# Mutating a minibinder against a thioesterase

The target is a thioesterase from Acidimicrobiales.

Target sequence: MAHHAQVRIRYGEVDPQGVVFNAHYLAYIDDVFDNWLRELTPRLEDLGWEIMLKAAFIEWHGPAGVGDVLDVTVEVVRWGTTSLDVEFDLSVGDRQVMTAKVTYVGVTIGEHRPIPPPDEVRAHLSA

Starting binder sequence: MRKKLVIKPPGAPDPDDDGEDYDPSPPLAVVFLDDFTPEEREQMREALRAFARRHGFRGFRIED

In silico complex, binder last:
Amino acid sequence: MAHHAQVRIRYGEVDPQGVVFNAHYLAYIDDVFDNWLRELTPRLEDLGWEIMLKAAFIEWHGPAGVGDVLDVTVEVVRWGTTSLDVEFDLSVGDRQVMTAKVTYVGVTIGEHRPIPPPDEVRAHLSA
Amino acid sequence: MRKKLVIKPPGAPDPDDDGEDYDPSPPLAVVFLDDFTPEEREQMREALRAFARRHGFRGFRIED
Repeated sequence: MAHHAQVRIRYGEVDPQGVVFNAHYLAYIDDVFDNWLRELTPRLEDLGWEIMLKAAFIEWHGPAGVGDVLDVTVEVVRWGTTSLDVEFDLSVGDRQVMTAKVTYVGVTIGEHRPIPPPDEVRAHLSA
Repeated sequence: MRKKLVIKPPGAPDPDDDGEDYDPSPPLAVVFLDDFTPEEREQMREALRAFARRHGFRGFRIED
């Protein structure tokens, strides 16, 4: 099931014309996904598991700016043994702004060895 | 034309590969930026440095 979040655009995130710098969208999707994971537990690290990005494909469809609220839809669309594909859709109303497909790999803390997600993480992201 | 960003580790298999034997500490990520102005590319370069550190890449190379 898809997860929903909102991001409010701040003055510090826009150029002089009031348009969001595209670079900030990387932080938006990282923050939204991290917050979603931490709804399970605020200390995700205690599970001995963390994610690292393996690949990303990001496409911008139009700008957003000051006064806009980004409606973010996030969904896991594929589970591998140690990896997962996550799709993000960022829109202002019905106007699509940015889409992303990100492949994450789950790893051990410190050594960063690929491991399957803990059962509670998989259940949480699949709910 | 729509702006695009693609991030891949060098020599990485197809993104659909499950990655069981994959070492997630790759030497260098390859980044493709399509339809960005020189100013936008420089701004993106700054953000990508922080992003690479967060995701364990030792660095990245932007392809033209």

Every structure and every change in binding here comes from computation, not measurement.

1. We begin with Phe36Asp + Ala47Asn. Phe36, in a binder loop, rests on the target's Trp60, and Ala47, in the binder's helix, touches target Ala23. The pair is predicted to weaken binding greatly, so the starting sequence remains our working design. No reliable bound structure emerges, perhaps because two hydrophobic contacts have turned polar.

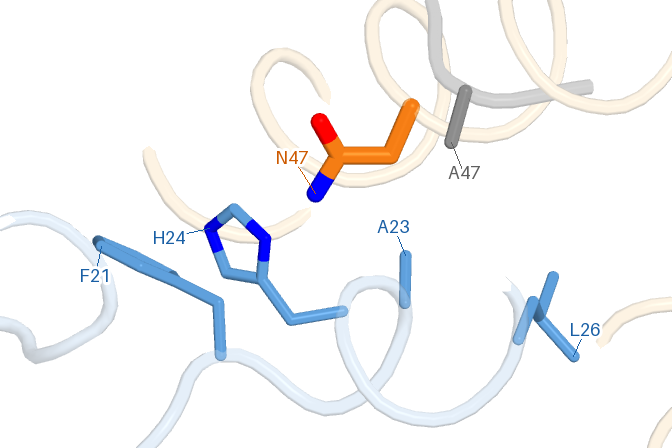
Ala47Asn near target Phe21, Ala23, His24 and Leu26, with the old side chain gray, the new one orange and target residues blue. Each close-up shows one of several predicted models, with close polar atoms joined by dashes; the text follows the consensus of the predictions, so the two can differ.

2. Next is Leu5Met + Phe51Asp. Leu5, in the binder's first strand, pairs backbones with target Ile58 and touches Ile58 and Trp60; helical Phe51 lies against target Leu26, Asp30 and Leu53. Computed against the working design, the outcome is negative. This mutant cannot be placed confidently either. Aspartate would plausibly sit badly among leucines and another acid, though Leu5Met may contribute.

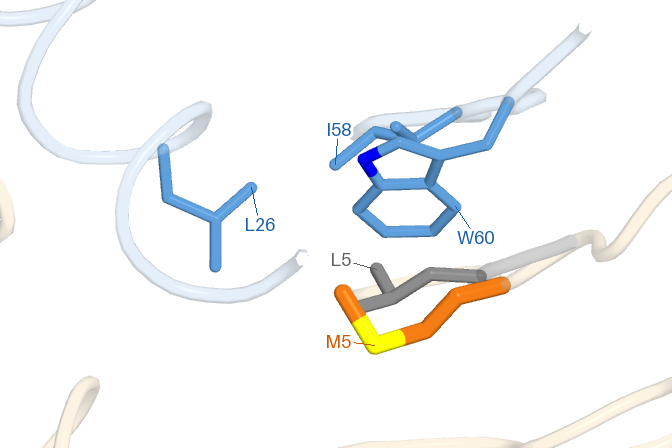
Leu5Met beside target Leu26, Ile58 and Trp60.

3. Leu5Phe + Met44Ile changes that strand position again, along with a helical methionine touching target Asn22, Ala23, Leu26 and Trp60. Taken together, they appear to disfavor modelled binding. The binder docks differently: Phe5 has no lasting contact, and Ile44 reaches only target Asn22 and Trp60. Both may be the wrong shape despite being hydrophobic.

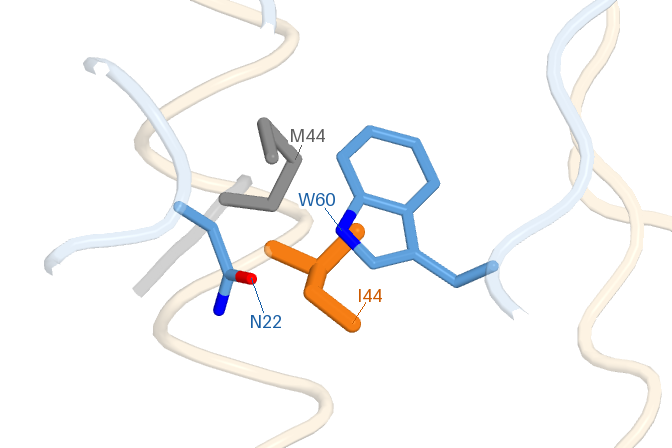
Met44Ile near target Asn22 and Trp60, with the old binder overlaid on the new pose.

4. Now consider Pro24Ala + Met44Trp. Alongside the same methionine, we replace a loop proline resting on target Val107, His112 and Pro114. These mutations are predicted to strengthen binding, giving a new working design. Ala24 only grazes target Glu111, while Trp44 keeps methionine's partners and adds target Phe21. The broad indole probably covers this largely hydrophobic patch better, although its effect is not isolated.

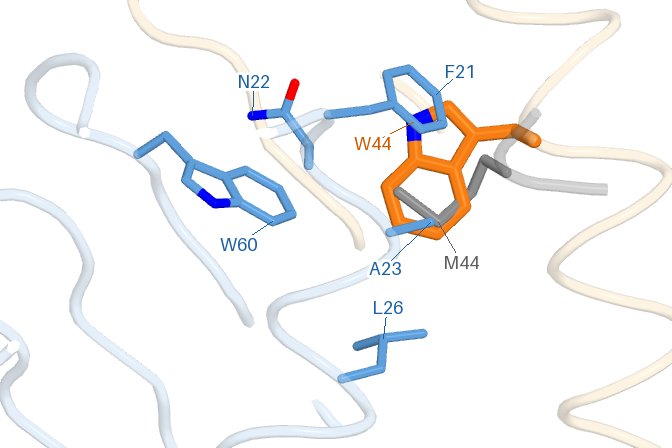
Met44Trp among target Phe21, Asn22, Ala23, Leu26 and Trp60.

5. In Lys4Arg + Pro10Ala + Pro15Phe, the strand lysine touches target Glu59, and neither loop proline holds a contact. The computed outcome is positive, and we carry all three forward. Arg4 lies against target Phe57 and forms a salt bridge with Glu59; Phe15 brushes target Lys54, Arg78 and Thr103. Arginine's flat, charged tip may suit an aromatic ring beside an acid, but the loop mutations could also matter.

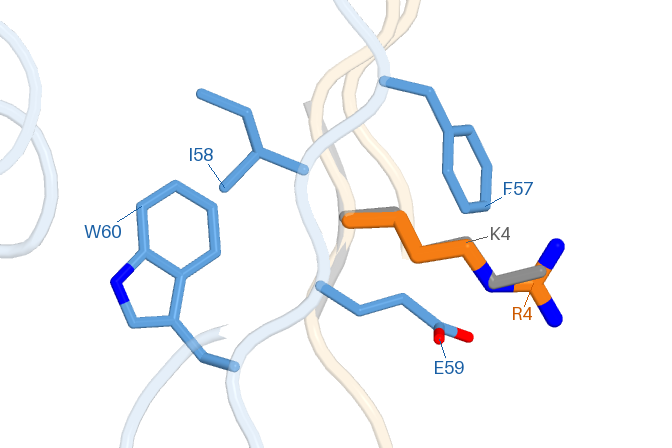
Lys4Arg beside target Phe57, Ile58, Glu59 and Trp60.

6. We turn to Gly11Asp + Phe36Val + Leu48Ala. Only Phe36 steadily touches the target, now at Asn22 and Trp60. As a set, these appear strongly unfavorable in the prediction. None of the new residues holds a contact. Valine is probably too short to reach target Trp60, and trimming Leu48 might loosen the binder's own helix packing.

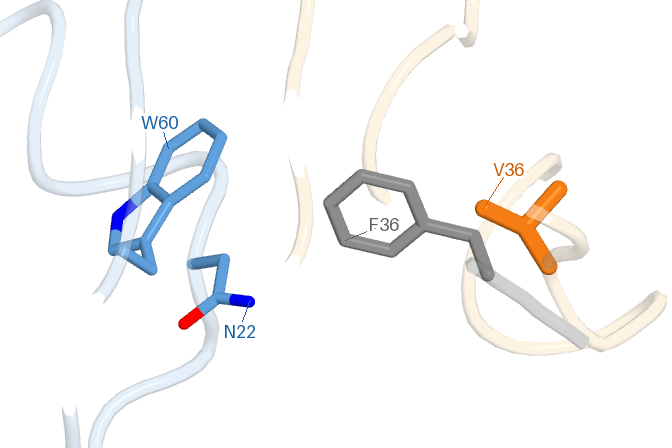
Phe36Val near target Asn22 and Trp60.

7. Arg4Lys + Phe15Glu + Trp44Met alters the arginine at target Glu59, the lightly touching loop phenylalanine and the tryptophan spanning target Phe21 and Trp60. Binding is predicted to weaken sharply. Lys4 lacks the salt bridge, Glu15 finds no partner, and Met44 misses target Phe21 and Leu26. This fits a benefit from tryptophan's breadth without proving it.

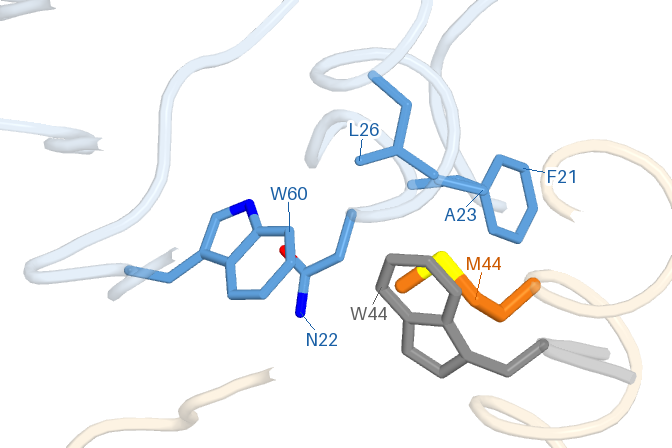
Trp44Met among target Phe21, Asn22, Ala23, Leu26 and Trp60.

8. Phe15Asp + Asp17Ser + Trp44Ile revisits two of those positions and adds a loop aspartate touching target Gly80 and Thr81. Relative to the working design, the computed result is strongly negative. Both loop positions disengage, and Ile44 merely skims target Ala23. As in mutant 3, a short, branched side chain seems unable to span the patch.

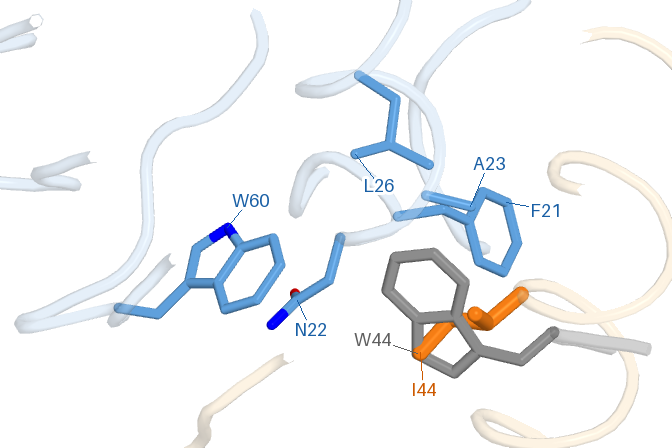
Trp44Ile among target Phe21, Asn22, Ala23, Leu26 and Trp60.

9. Phe36Val + Leu48Ala repeats mutant 6 with loop residue Gly11 intact, again removing the ring from target Asn22 and Trp60. On its own, the pair appears to disfavor predicted binding. Val36 again loses those contacts. The setback is smaller, suggesting that Gly11Asp carries its own cost, which direct contacts do not explain.

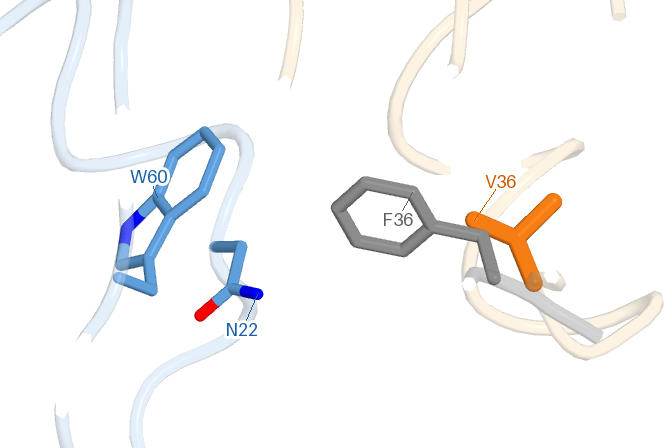
Phe36Val beside target Asn22 and Trp60.

10. Next comes Asp21Asn + Glu40Gln + His55Thr. Loop residue Asp21 grazes target Pro114; on the helix, Glu40 touches target Phe21, and His55 hydrogen-bonds to target Asp30 and the Leu53 backbone. The mutant is expected to bind much more weakly. The binder shifts, Asn21 and Thr55 hold nothing, and Gln40 brushes target Asn22. Threonine probably cannot bridge the partners that histidine's ring reaches.

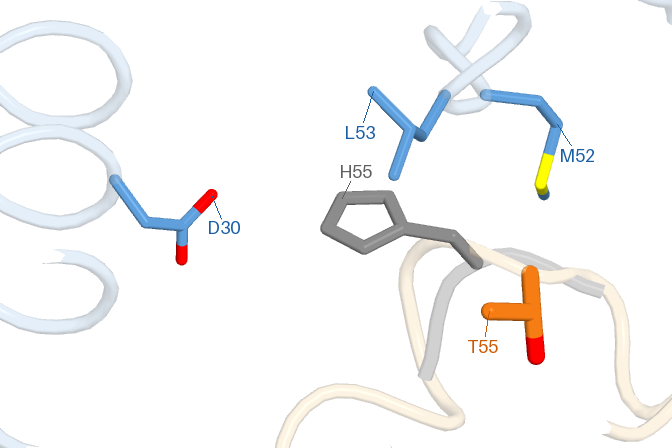
His55Thr near target Asp30, Met52 and Leu53.

11. In Ala24Pro + Arg54Lys + Ile62Met, only helical Arg54 has steady contacts, forming salt bridges with target Asp30 and Asp31. The computed comparison is positive, and this becomes the working design. Binder Lys54 keeps just the Asp30 bridge, while Pro24 and Met62 have no stable partners. Elsewhere, binder Asp21 gains a salt bridge and backbone hydrogen bond to the target's Lys54, and binder Tyr22 meets target Met52, although Arg4 loses its bridge. A better seated loop may explain the gain.

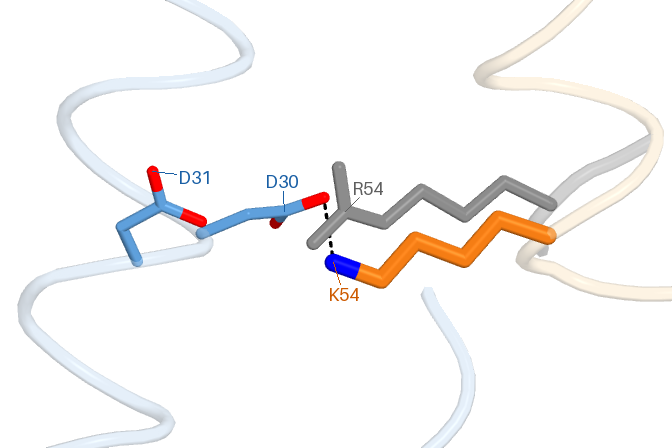
Arg54Lys beside target Asp30 and Asp31.

12. Arg2Glu + Phe15Leu + His55Phe changes an arginine bridged to target Glu59, a loop residue now without contacts, and the histidine bonded to target Asp30 and Leu53. Together they appear to disfavor modelled binding heavily. Glu2 hydrogen-bonds to target His61 but sits near the like charge of Glu59; Phe55 touches target Leu53 without hydrogen bonds. Repulsion and lost polar pairing are both likely costs.

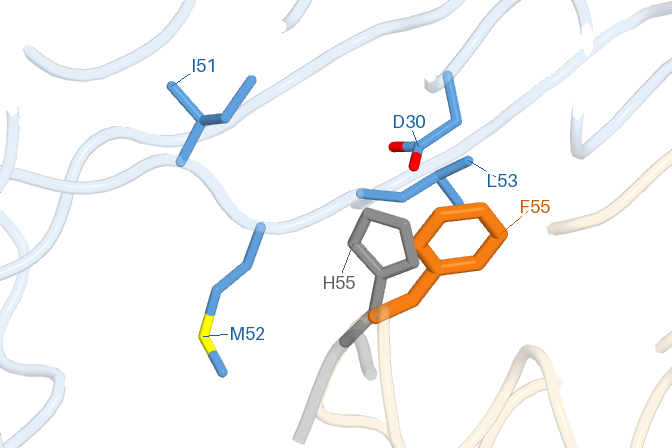
His55Phe near target Asp30, Ile51, Met52 and Leu53.

13. Now take Lys3Arg + Gly19Gln + Leu33Val. Lys3 pairs backbones with target Trp60; in the loops, Gly19 grazes target Lys54 and Ser83, and Leu33 touches target Phe57. Predicted binding falls steeply. Arg3 preserves the pairing, but Val33 loses contact, Gln19 only brushes target Pro114, and binder Asp21 releases target Lys54. The loops may need glycine's flexibility, leucine's reach, or both.

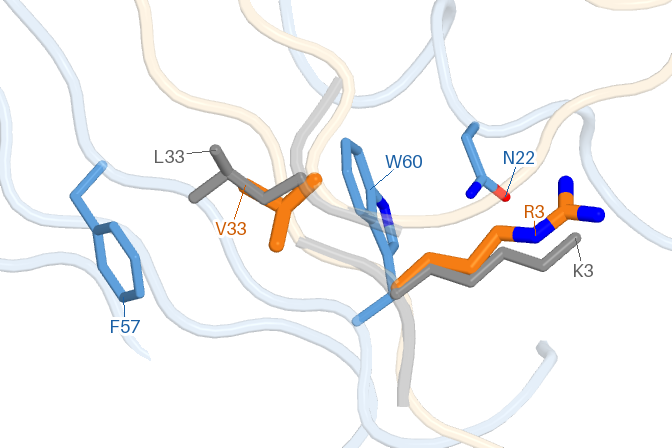
Lys3Arg + Leu33Val near target Asn22, Phe57 and Trp60.

14. Lys3Ala + Phe36Ala + Glu39Ser changes two neighbors of target Trp60 and a helical glutamate lying on target Phe21. Computed against the working design, the outcome is deeply negative. No dependable complex forms. Losing the Phe36 ring is a reasonable suspect, given mutants 1, 6 and 9, though it is never changed alone.

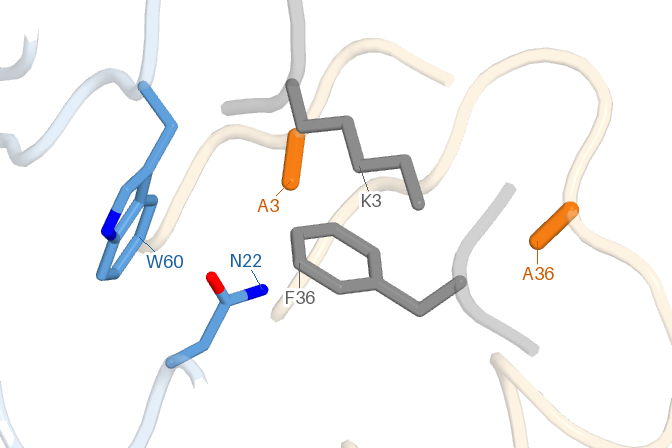
Lys3Ala + Phe36Ala near target Asn22 and Trp60.

15. Lys3His + Asp18Glu + Trp44Gln replaces the backbone-paired lysine, an unengaged loop aspartate and the tryptophan on target Asn22, Ala23, Leu26 and Trp60. As a group, they appear unfavorable for predicted binding. His3 keeps the pairing, and Glu18 gains a backbone hydrogen bond to target Lys54. Gln44 bonds to the backbone of target Phe21 and Ala23 but leaves Leu26 and Trp60. The new bonds seemingly cannot repay the lost hydrophobic packing.

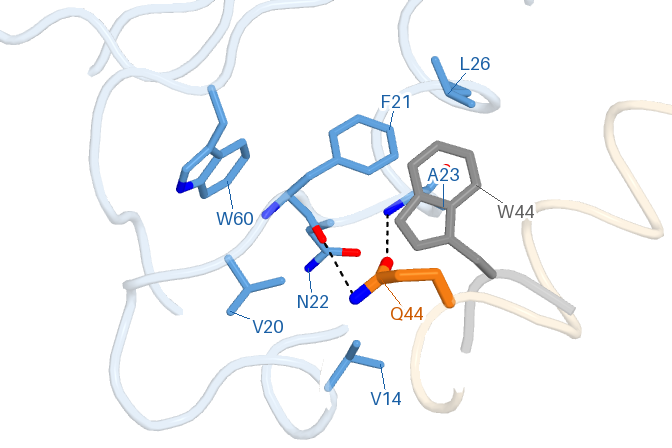
Trp44Gln among target residues including Phe21, Asn22, Ala23, Leu26 and Trp60.

16. Lys3Glu + Glu20Trp + Phe57Met combines that strand position with two loop sites. Glu20 hydrogen-bonds to target Thr81, Thr82 and Ser83, and the binder's Phe57 grazes target Leu53. The mutations are predicted to weaken binding greatly. Glu3 keeps its pairing and bonds to target Asn22, Met57 disengages, and Trp20 touches only target Val105. An indole probably cannot replace a carboxylate among backbone amides and hydroxyls.

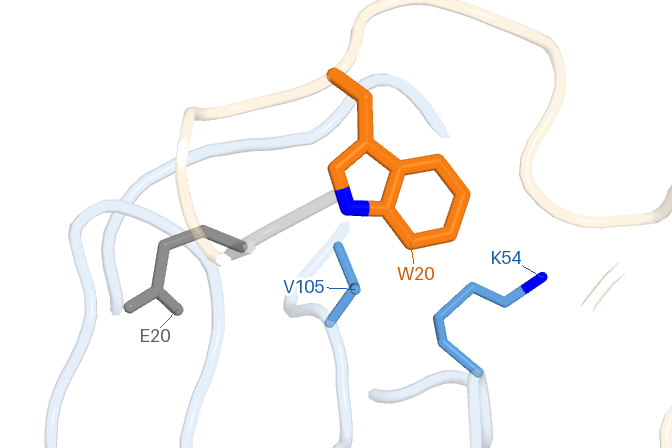
Glu20Trp near target Lys54 and Val105, with the old binder overlaid on the new pose.

17. Asp17Pro + Pro27Ala + Lys54Arg changes two loop residues currently without partners and the binder lysine bridged to target Asp30. The computed outcome is negative. Pro17 meets target Ser83 and Val105, Ala27 stays free, and Arg54 retains the bridge. However, binder Asp21 lets go of target Lys54, so moving a proline may reshape the loop unhelpfully.

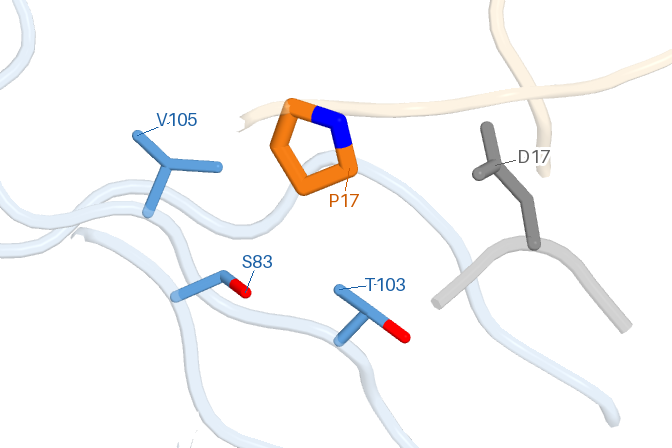
Asp17Pro near target Ser83, Thr103 and Val105, with the old binder overlaid on the new pose.

18. In Lys8Tyr + Pro9Met + Glu39Tyr, both strand residues lightly touch target Lys54, while Glu39 rests on target Phe21. Taken together, they appear to disfavor modelled binding strongly. Met9 pairs backbones with target Lys54 and touches Leu53, Tyr8 remains marginal, and Tyr39 loses contact. The binder shifts and its Asp21 bonds break, which may outweigh the longer strand pairing.

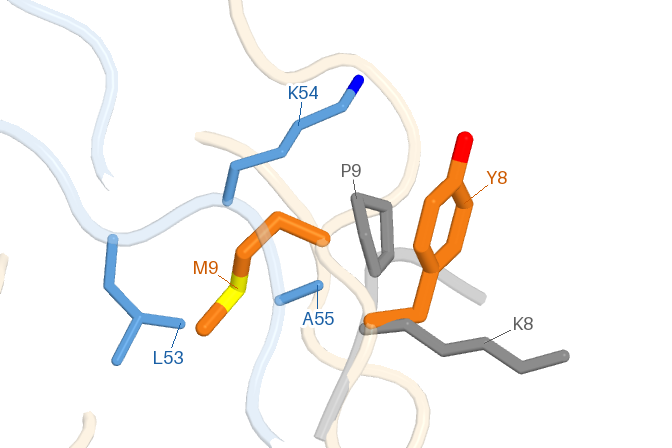
Lys8Tyr + Pro9Met beside target Leu53, Lys54 and Ala55.

19. Arg4Lys + Ala47Leu + Phe51Tyr changes the arginine on target Phe57 and Glu59, the alanine on target Ala23, and the ring on target Leu26, Asp30 and Leu53. Binding is predicted to weaken. All those contacts persist, and Leu47 adds target Leu26, so the local contacts do not explain the result. The loss of binder Asp21's bonds to target Lys54 may contribute.

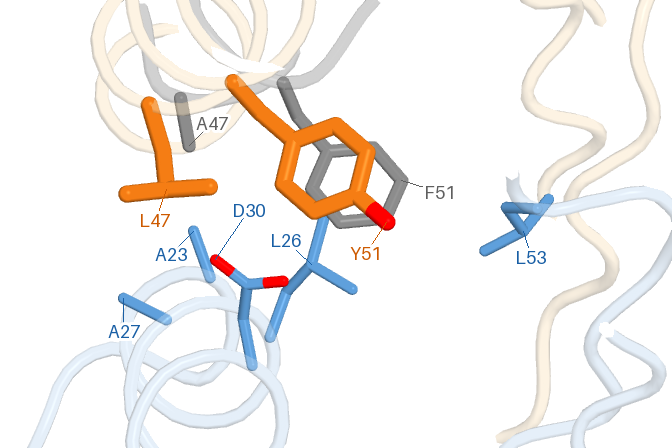
Ala47Leu + Phe51Tyr near target Ala23, Leu26, Ala27, Asp30 and Leu53.

The best design overall is mutant 11, which builds on mutants 4 and 5 and is predicted to bind far better than the start. With Pro24 restored, its net mutations are Lys4Arg + Pro10Ala + Pro15Phe + Met44Trp + Arg54Lys + Ile62Met.

Final binder sequence: MRKRLVIKPAGAPDFDDDGEDYDPSPPLAVVFLDDFTPEEREQWREALRAFARKHGFRGFRMED

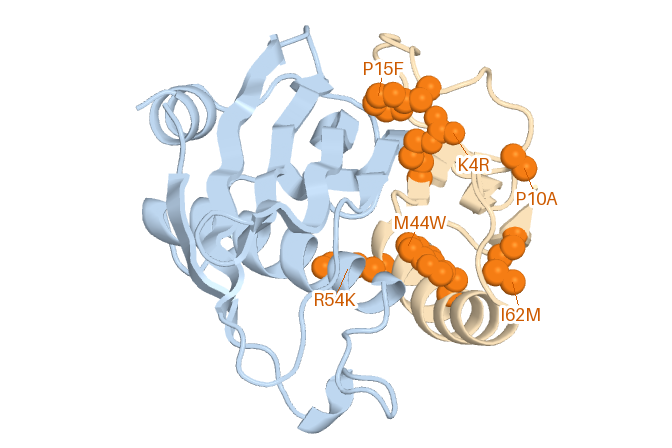
The final complex, with the target pale blue, the binder pale orange and side chains that differ from the start as orange spheres.

So what does this target want? Remembering that mutations come in groups, we can say the predictions favor three contact regions. One is a binder strand whose positions 3, 5 and 7 pair backbones with target Trp60, Ile58 and Ala56. It carries leucine at 5 for packing, and arginines at 2 and 4 near target Glu59.

Another is the helix and the loop before it. Binder Trp44 and Phe36 supply broad aromatic surfaces around target Trp60, small Ala47 meets target Ala23, and Phe51 covers target Leu26 and Leu53. Target Asp30 takes a positive charge from binder position 54 and a hydrogen bond from His55, which also bonds to the target's Leu53 backbone.

The third is the long loop, where binder Glu20 bonds to target Thr81 through Ser83, Asp21 pairs with target Lys54, and Tyr22 covers target Met52, Val105, Val107 and His112. The predictions argue against smaller or polar replacements for the binder's aromatic anchors, acids beside target Asp30 or Glu59, and mutations that sacrifice the bonds of binder Glu20, Asp21 or His55, even when they add contacts elsewhere.